# Shaping a nanobody against an HPt domain

The target was an HPt domain-containing protein from Planctomycetota, possibly just one domain of it. The site was mostly helical, with hydrophobic side chains lying among charged and polar ones.

Target sequence: MNAKSDMSKLSSEQRQRFASAIERVGDDEDILIVLAEMASEDAPVLMKKLEGEISNGFFDAAAQTAHALKGLLSTFETGEPVEGLQSLIDSARQGDEKETTQLFNSLKPELLNLVDLVSQLP

Starting nanobody: DVQLVESGGGLVQAGGSLRLSCAASGFTDGDYFTYWGRQAPGKGREWVSGIMWLGGSTAYASSVKGRFTISRDNAKNTLYLQMNNLKPEDTALYYCARLDYDDDGDDPEAEIHWGQGTQVTVSS

Numbering runs sequentially along each chain, without an antibody scheme, and all mutations were in the binder. Every structure and every gain or loss in binding was computed, and none was checked by experiment.

## Trial 1

Met52→Ser, Leu54→Val and Ala110→Val together ranked worse than the start. In CDR2, Ser52 kept the target's Met38 and hydrogen-bonded to its Asp42, but lost methionine's packing on Gly71 and Leu72. As the pose shifted, position 54 moved from target His67 to Leu46, and position 110 from target Arg24 to Ser74.

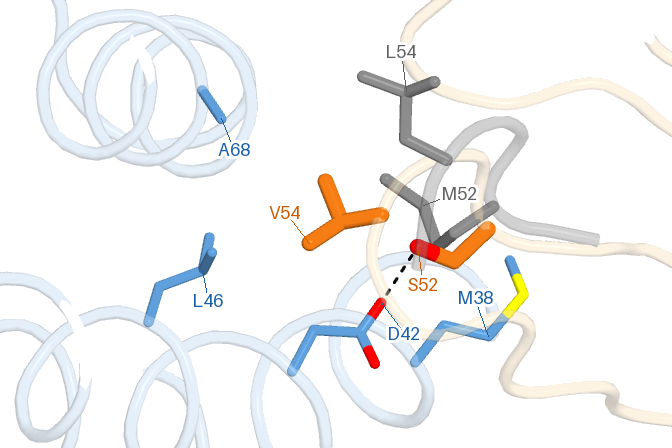
Met52→Ser and Leu54→Val near target Met38, Asp42 and Leu46, with the old binder overlaid on the new pose (old side chains gray, new orange, target blue). In every panel, a dashed line is a polar contact in that particular model; some don't hold up in repeat predictions, and the text doesn't count them.

## Trial 2

Phe33→Val, Thr58→Ser and Ala110→Thr came out far behind the start in the prediction. No reliable pose emerged. Phe33, in CDR1, had rested on the target's Leu35 and Met38, so losing its ring may have left a hydrophobic gap.

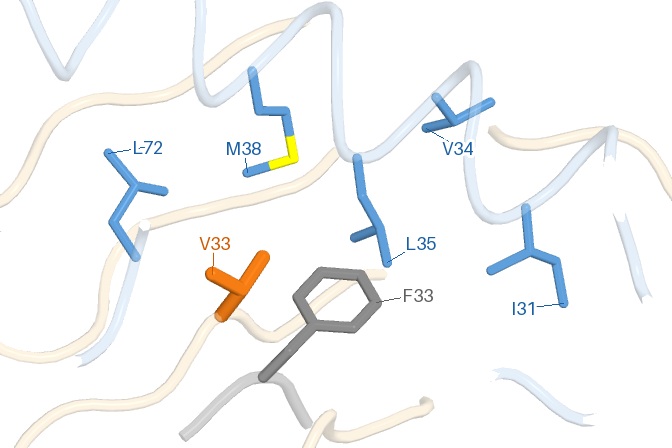
Phe33→Val beside target Leu35 and Met38.

## Trial 3

With Phe33→Gly, Leu54→Thr and Ser57→Thr, the design scored far below the start and could not be placed with confidence. The original residues had packed on the target's Leu35, Met38 and His67 and hydrogen-bonded to its Asp42. Removing Phe33 was again a plausible cause, though it was not isolated.

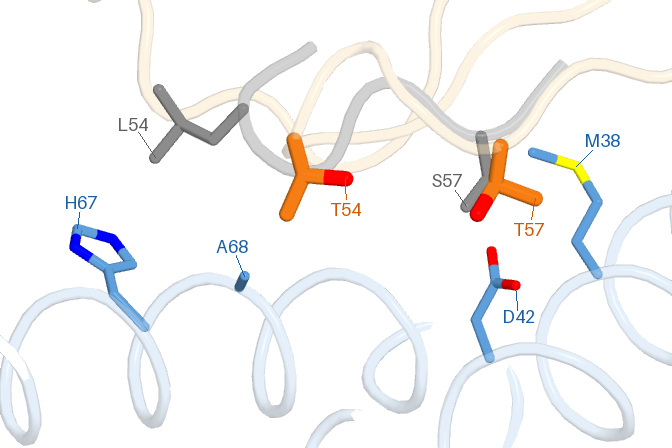
Ser57→Thr and Leu54→Thr, overlaid on the earlier pose, near target Asp42 and His67.

## Trial 4

Gly30→Tyr, Ala59→Val and Leu99→Val were predicted to impair binding. Tyr30 settled on the target's His67, and Val59 added target Val34 to its Met38 contact. The shorter Val99 lost only glancing contacts with target Arg24 and Val25, so the contacts did not explain the decline.

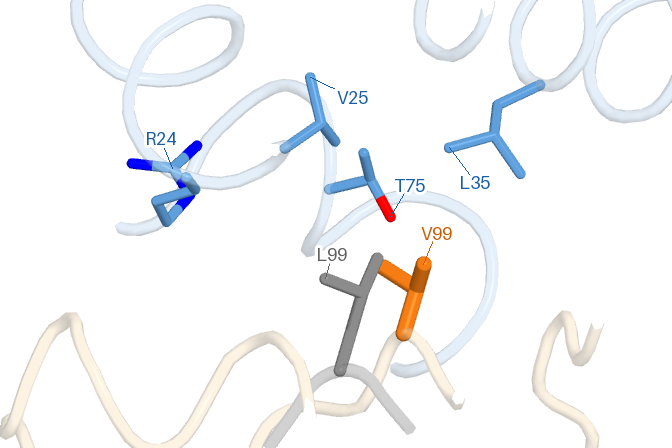
Leu99→Val among target Arg24, Val25, Leu35 and Thr75.

## Trial 5

Met52→Ser, Tyr101→Phe and Pro108→Ile ranked worse, leaving the start as the running best. Lacking a hydroxyl, Phe101 in CDR3 lost both hydrogen bonds to the target's Thr75, while Ser52 traded methionine's packing for a bond to target Asp42. Ile108 reached target Lys70, Ser74 and Thr78, but the pose moved, and the binder's Tyr35 and Ala59 came off target Ile31 and Met38.

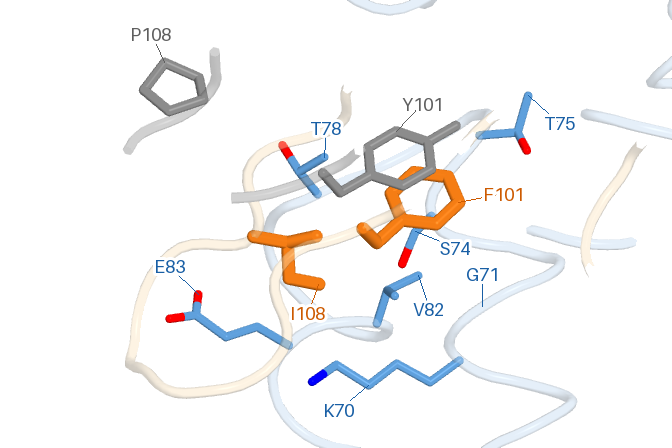
Tyr101→Phe and Pro108→Ile near target Lys70, Ser74, Thr75 and Thr78.

## Trial 6

Tyr32→Ile, Gly55→Leu and Ile112→Leu scored far above the start and became the running best. Positions 32 and 55 had made no steady contact. Now Ile32 lay on the target's Gly71 and Leu55 on its Asp42 and Val45, while Leu112 kept target Val25. The added packing probably helped, though no single mutation could be credited.

The pose also shifted: Met52 exchanged target Leu72 for Leu35, and Leu54 gained target Ala68.

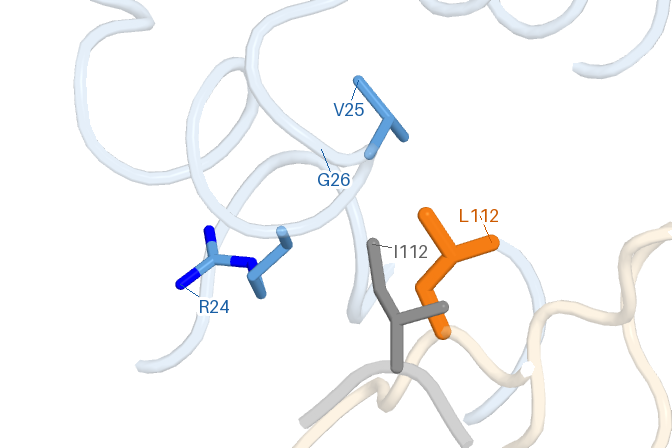
Ile112→Leu beside target Arg24, Val25 and Gly26.

## Trial 7

Ser57→Asn, Thr58→Val and Ala110→Tyr came out behind the new running best in the prediction. Asn57 preserved the hydrogen bond to the target's Asp42, and position 58 still only grazed its Met38. Tyr110 spread from target Thr75 to Arg24 and Ser74 and added hydrogen bonds to the backbone. These richer contacts left the result unexplained.

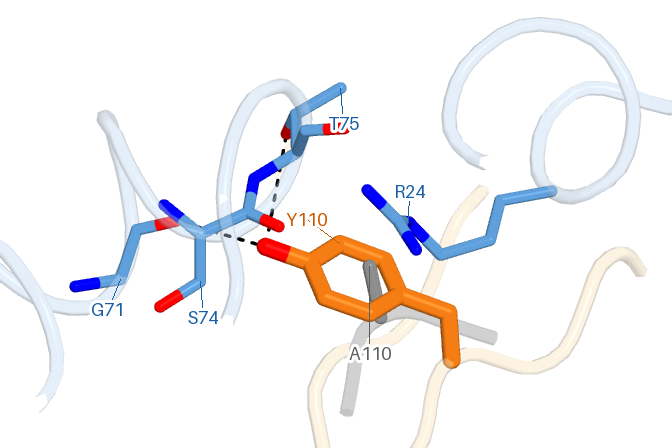
Ala110→Tyr against target Arg24, Ser74 and Thr75.

## Trial 8

After Tyr35→His, Leu54→Phe and Asp106→Ser, predicted binding was reduced. His35 stayed on the target's Ile31, and position 106 still had no steady partner. Phe54 kept target Ala68 but lost Leu46, which the binder's Leu55 picked up. A flat ring may fit there less well than a branched side chain.

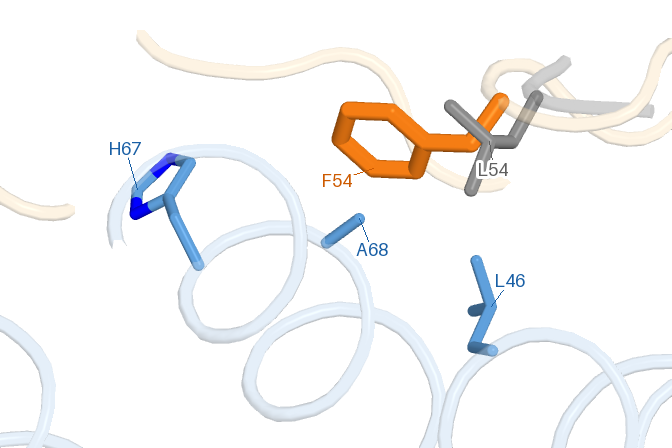
Leu54→Phe near target Leu46, His67 and Ala68.

## Trial 9

Phe33→Gly, Asp106→Gly and Ala110→Val ranked far worse. With no side chain, Gly33 gave up the target's Leu35 and Met38, and the binder's Met52 lost Leu35 too. Gly106 merely brushed target Lys70, while position 110 moved from target Thr75 to Arg24 and Ser74. As in trials 2 and 3, the missing ring was the likeliest cause.

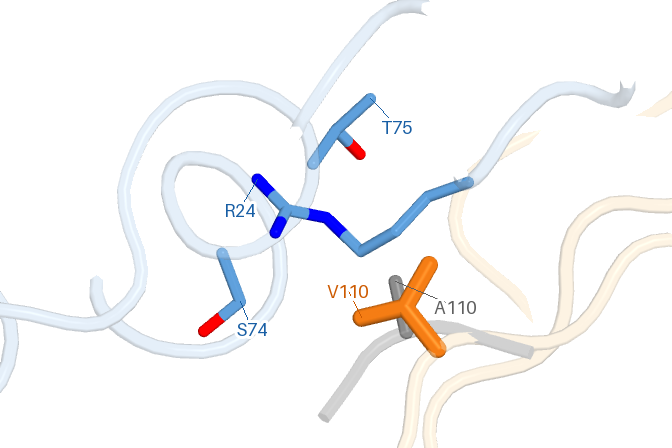
Ala110→Val beside target Arg24, Ser74 and Thr75.

## Trial 10

Gly50→Phe, Leu54→His and Asp106→Trp were predicted to impair binding severely. Where glycine had hardly reached the target, Phe50 covered its Ile31, Val34, Leu35 and Met38, and Trp106 found its Thr78. However, Phe33 lost target Met38, Met52 lost target Leu35, and His54 lost target Leu46. The new ring at 50 may have crowded a patch that was already filled.

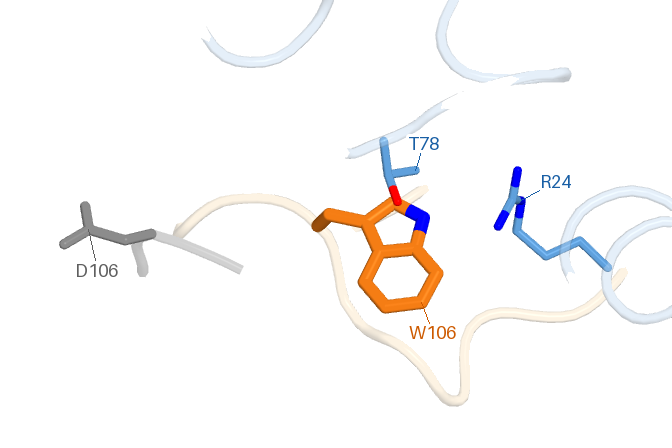
Asp106→Trp near target Arg24 and Thr78, with the old binder overlaid on the new pose.

## Trial 11

Met52→Phe, Asp107→Lys and Pro108→Asn scored below the running best. Phe52 touched the target's Leu72 instead of Leu35 and Met38, perhaps because a rigid ring cannot follow the surface as methionine does. Asn108 lost proline's contact with target Lys70, and position 107 remained without a steady partner.

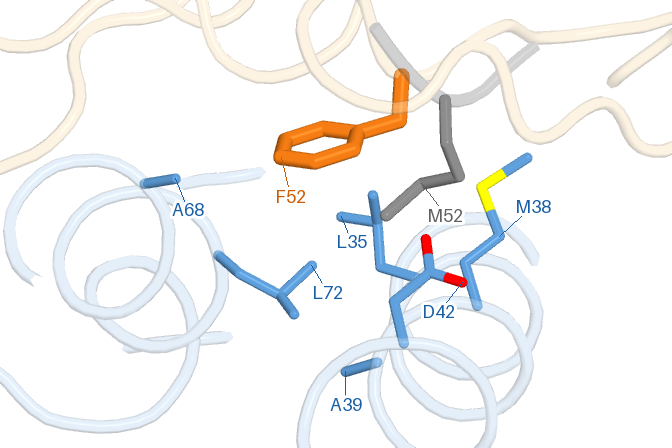
Met52→Phe among target Leu35, Met38 and Leu72.

## Trial 12

With Met52→Val, Ser57→Val and Leu112→Ser, predicted binding was greatly reduced. The shorter Val52 held the target's Met38 but not its Leu35, and Val57 had no hydroxyl to offer target Asp42. Ser112 swapped packing on target Val25 for a hydrogen bond to the neighbouring Arg24 backbone. Any of these losses could have contributed.

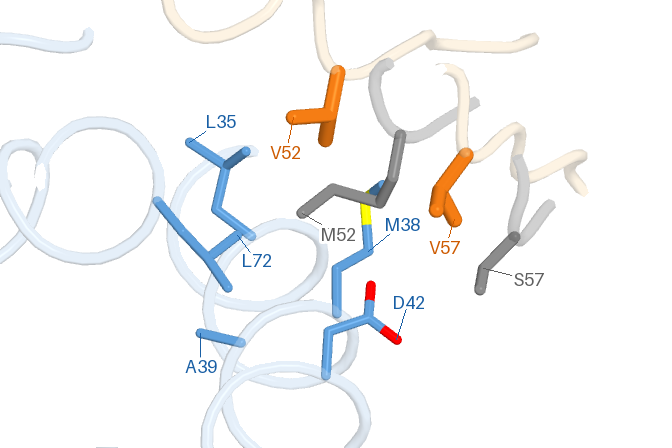
Met52→Val and Ser57→Val near target Leu35, Met38 and Asp42.

## Trial 13

Gly30→Glu, Leu54→Val and Tyr101→Trp ranked better than the trial 6 design and were carried forward. Unlike glycine, Glu30 packed on the target's His67 and hydrogen-bonded to it. Trp101 also reached His67 and stayed on target Lys70 and Gly71, although tyrosine's Lys70 hydrogen bond and Ser74 contact disappeared. Val54 retained target Leu46 and Ala68. Engaging the histidine with both a carboxylate and a broad ring may account for the gain.

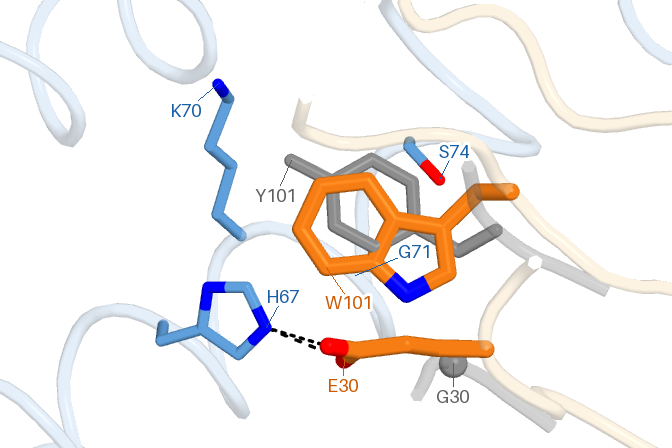
Tyr101→Trp and Gly30→Glu around target His67, Lys70 and Gly71.

## Trial 14

Met52→Ser, Leu99→Ile and Pro108→Ile fell far behind the trial 13 design in the prediction. Met52 had spanned the target's Leu35, Met38 and Leu72; serine kept only Met38 and bonded to target Asp42. Position 99 moved from target Thr75 to Leu35, and Ile108 gained target Lys70, Thr78 and Val82. Elsewhere, Val54 lost target Ala68 and Asp103 lost target His67. The new hydrogen bond probably could not repay the lost packing.

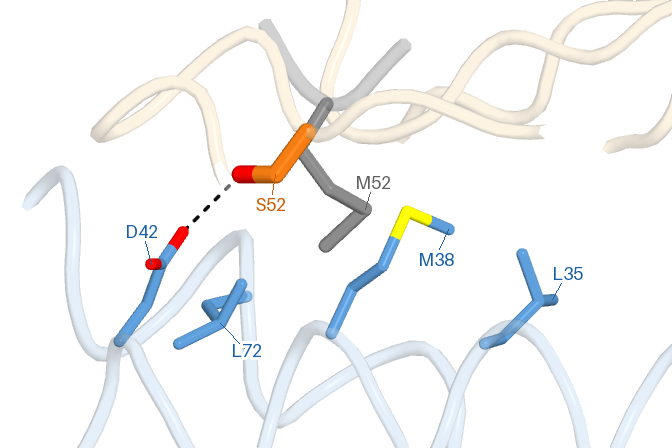
Met52→Ser beside target Leu35, Met38, Asp42 and Leu72.

## Trial 15

Leu99→Ile, Pro108→Ile and Ala110→Val were predicted to improve binding and joined the running best. Proline had only skimmed the target's Ser74, whereas Ile108 packed on its Lys70, Thr78 and Val82. Val110 kept target Arg24 and added Ser74, while Ile99 made only light contacts. Since trial 14 shared both isoleucines, the contrast pointed to keeping Met52, adding Val110, or both.

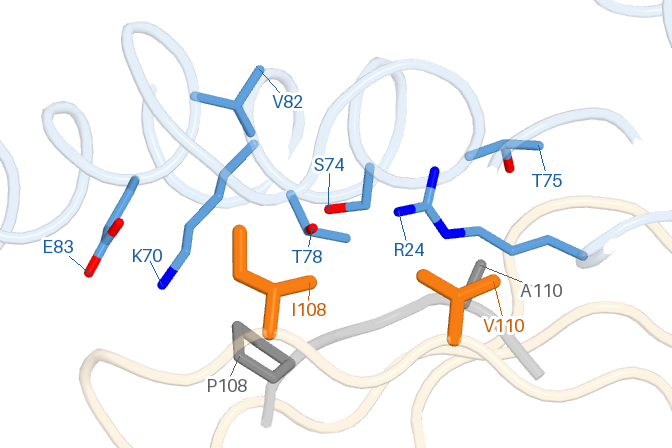
Pro108→Ile and Ala110→Val against target Arg24, Lys70, Ser74, Thr78 and Val82.

## Trial 16

Met52→Arg, Ile99→Asp and Ile108→Val ranked far worse than the trial 15 design, with no dependable pose. Positions 52 and 99 had both faced hydrophobic target residues, including Leu35, where burying a charge would probably be costly. Valine also shortened the side chain that had reached target Val82.

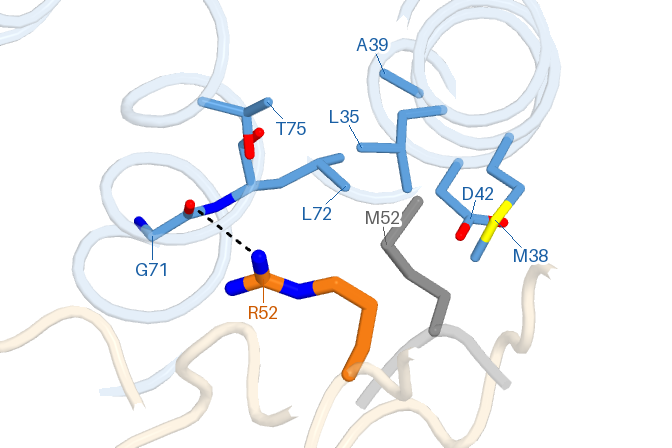
Met52→Arg near target Leu35, Met38 and Leu72.

## What the predictions favor

The trial 15 design was the overall best. It combined the mutations of trials 6, 13 and 15, ranked far better than the start, and had a confidently predicted interface.

Final nanobody: DVQLVESGGGLVQAGGSLRLSCAASGFTDEDIFTYWGRQAPGKGREWVSGIMWVLGSTAYASSVKGRFTISRDNAKNTLYLQMNNLKPEDTALYYCARIDWDDDGDDIEVELHWGQGTQVTVSS

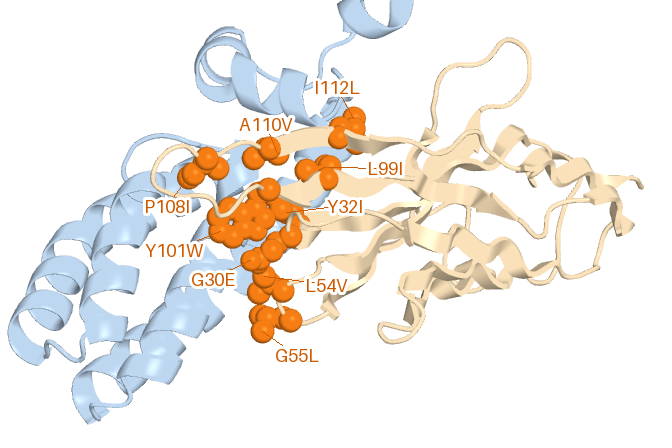
The final complex, with the target pale blue, the binder pale orange and side chains that differ from the start as orange spheres.

Mutations always came in threes, so preferences at single positions are inferences. The predictions favor a hydrophobic center, with the binder's aromatic Phe33 and flexible Met52 over the target's Leu35 and Met38. Every variant that replaced either ranked worse. Alongside them, Tyr35 and Trp47 covered target Ile31.

Around that center, they favor aliphatic side chains at 54 and 55 against target Val45, Leu46 and Ala68, and a small hydrogen-bond donor at 57 for target Asp42. Glu30 and Trp101 appeared to suit target His67. Branched hydrophobic residues at 108, 110 and 112 covered target Val82, Ser74 and Val25, although Ile108 and Val110 also appeared in losing combinations.

The predictions argue against shrinking Phe33, placing charges at 52 and 99, or adding rings at 50 and 54. Extra contacts alone were no guarantee, and designs that traded central hydrophobic packing for a hydrogen bond consistently came out behind.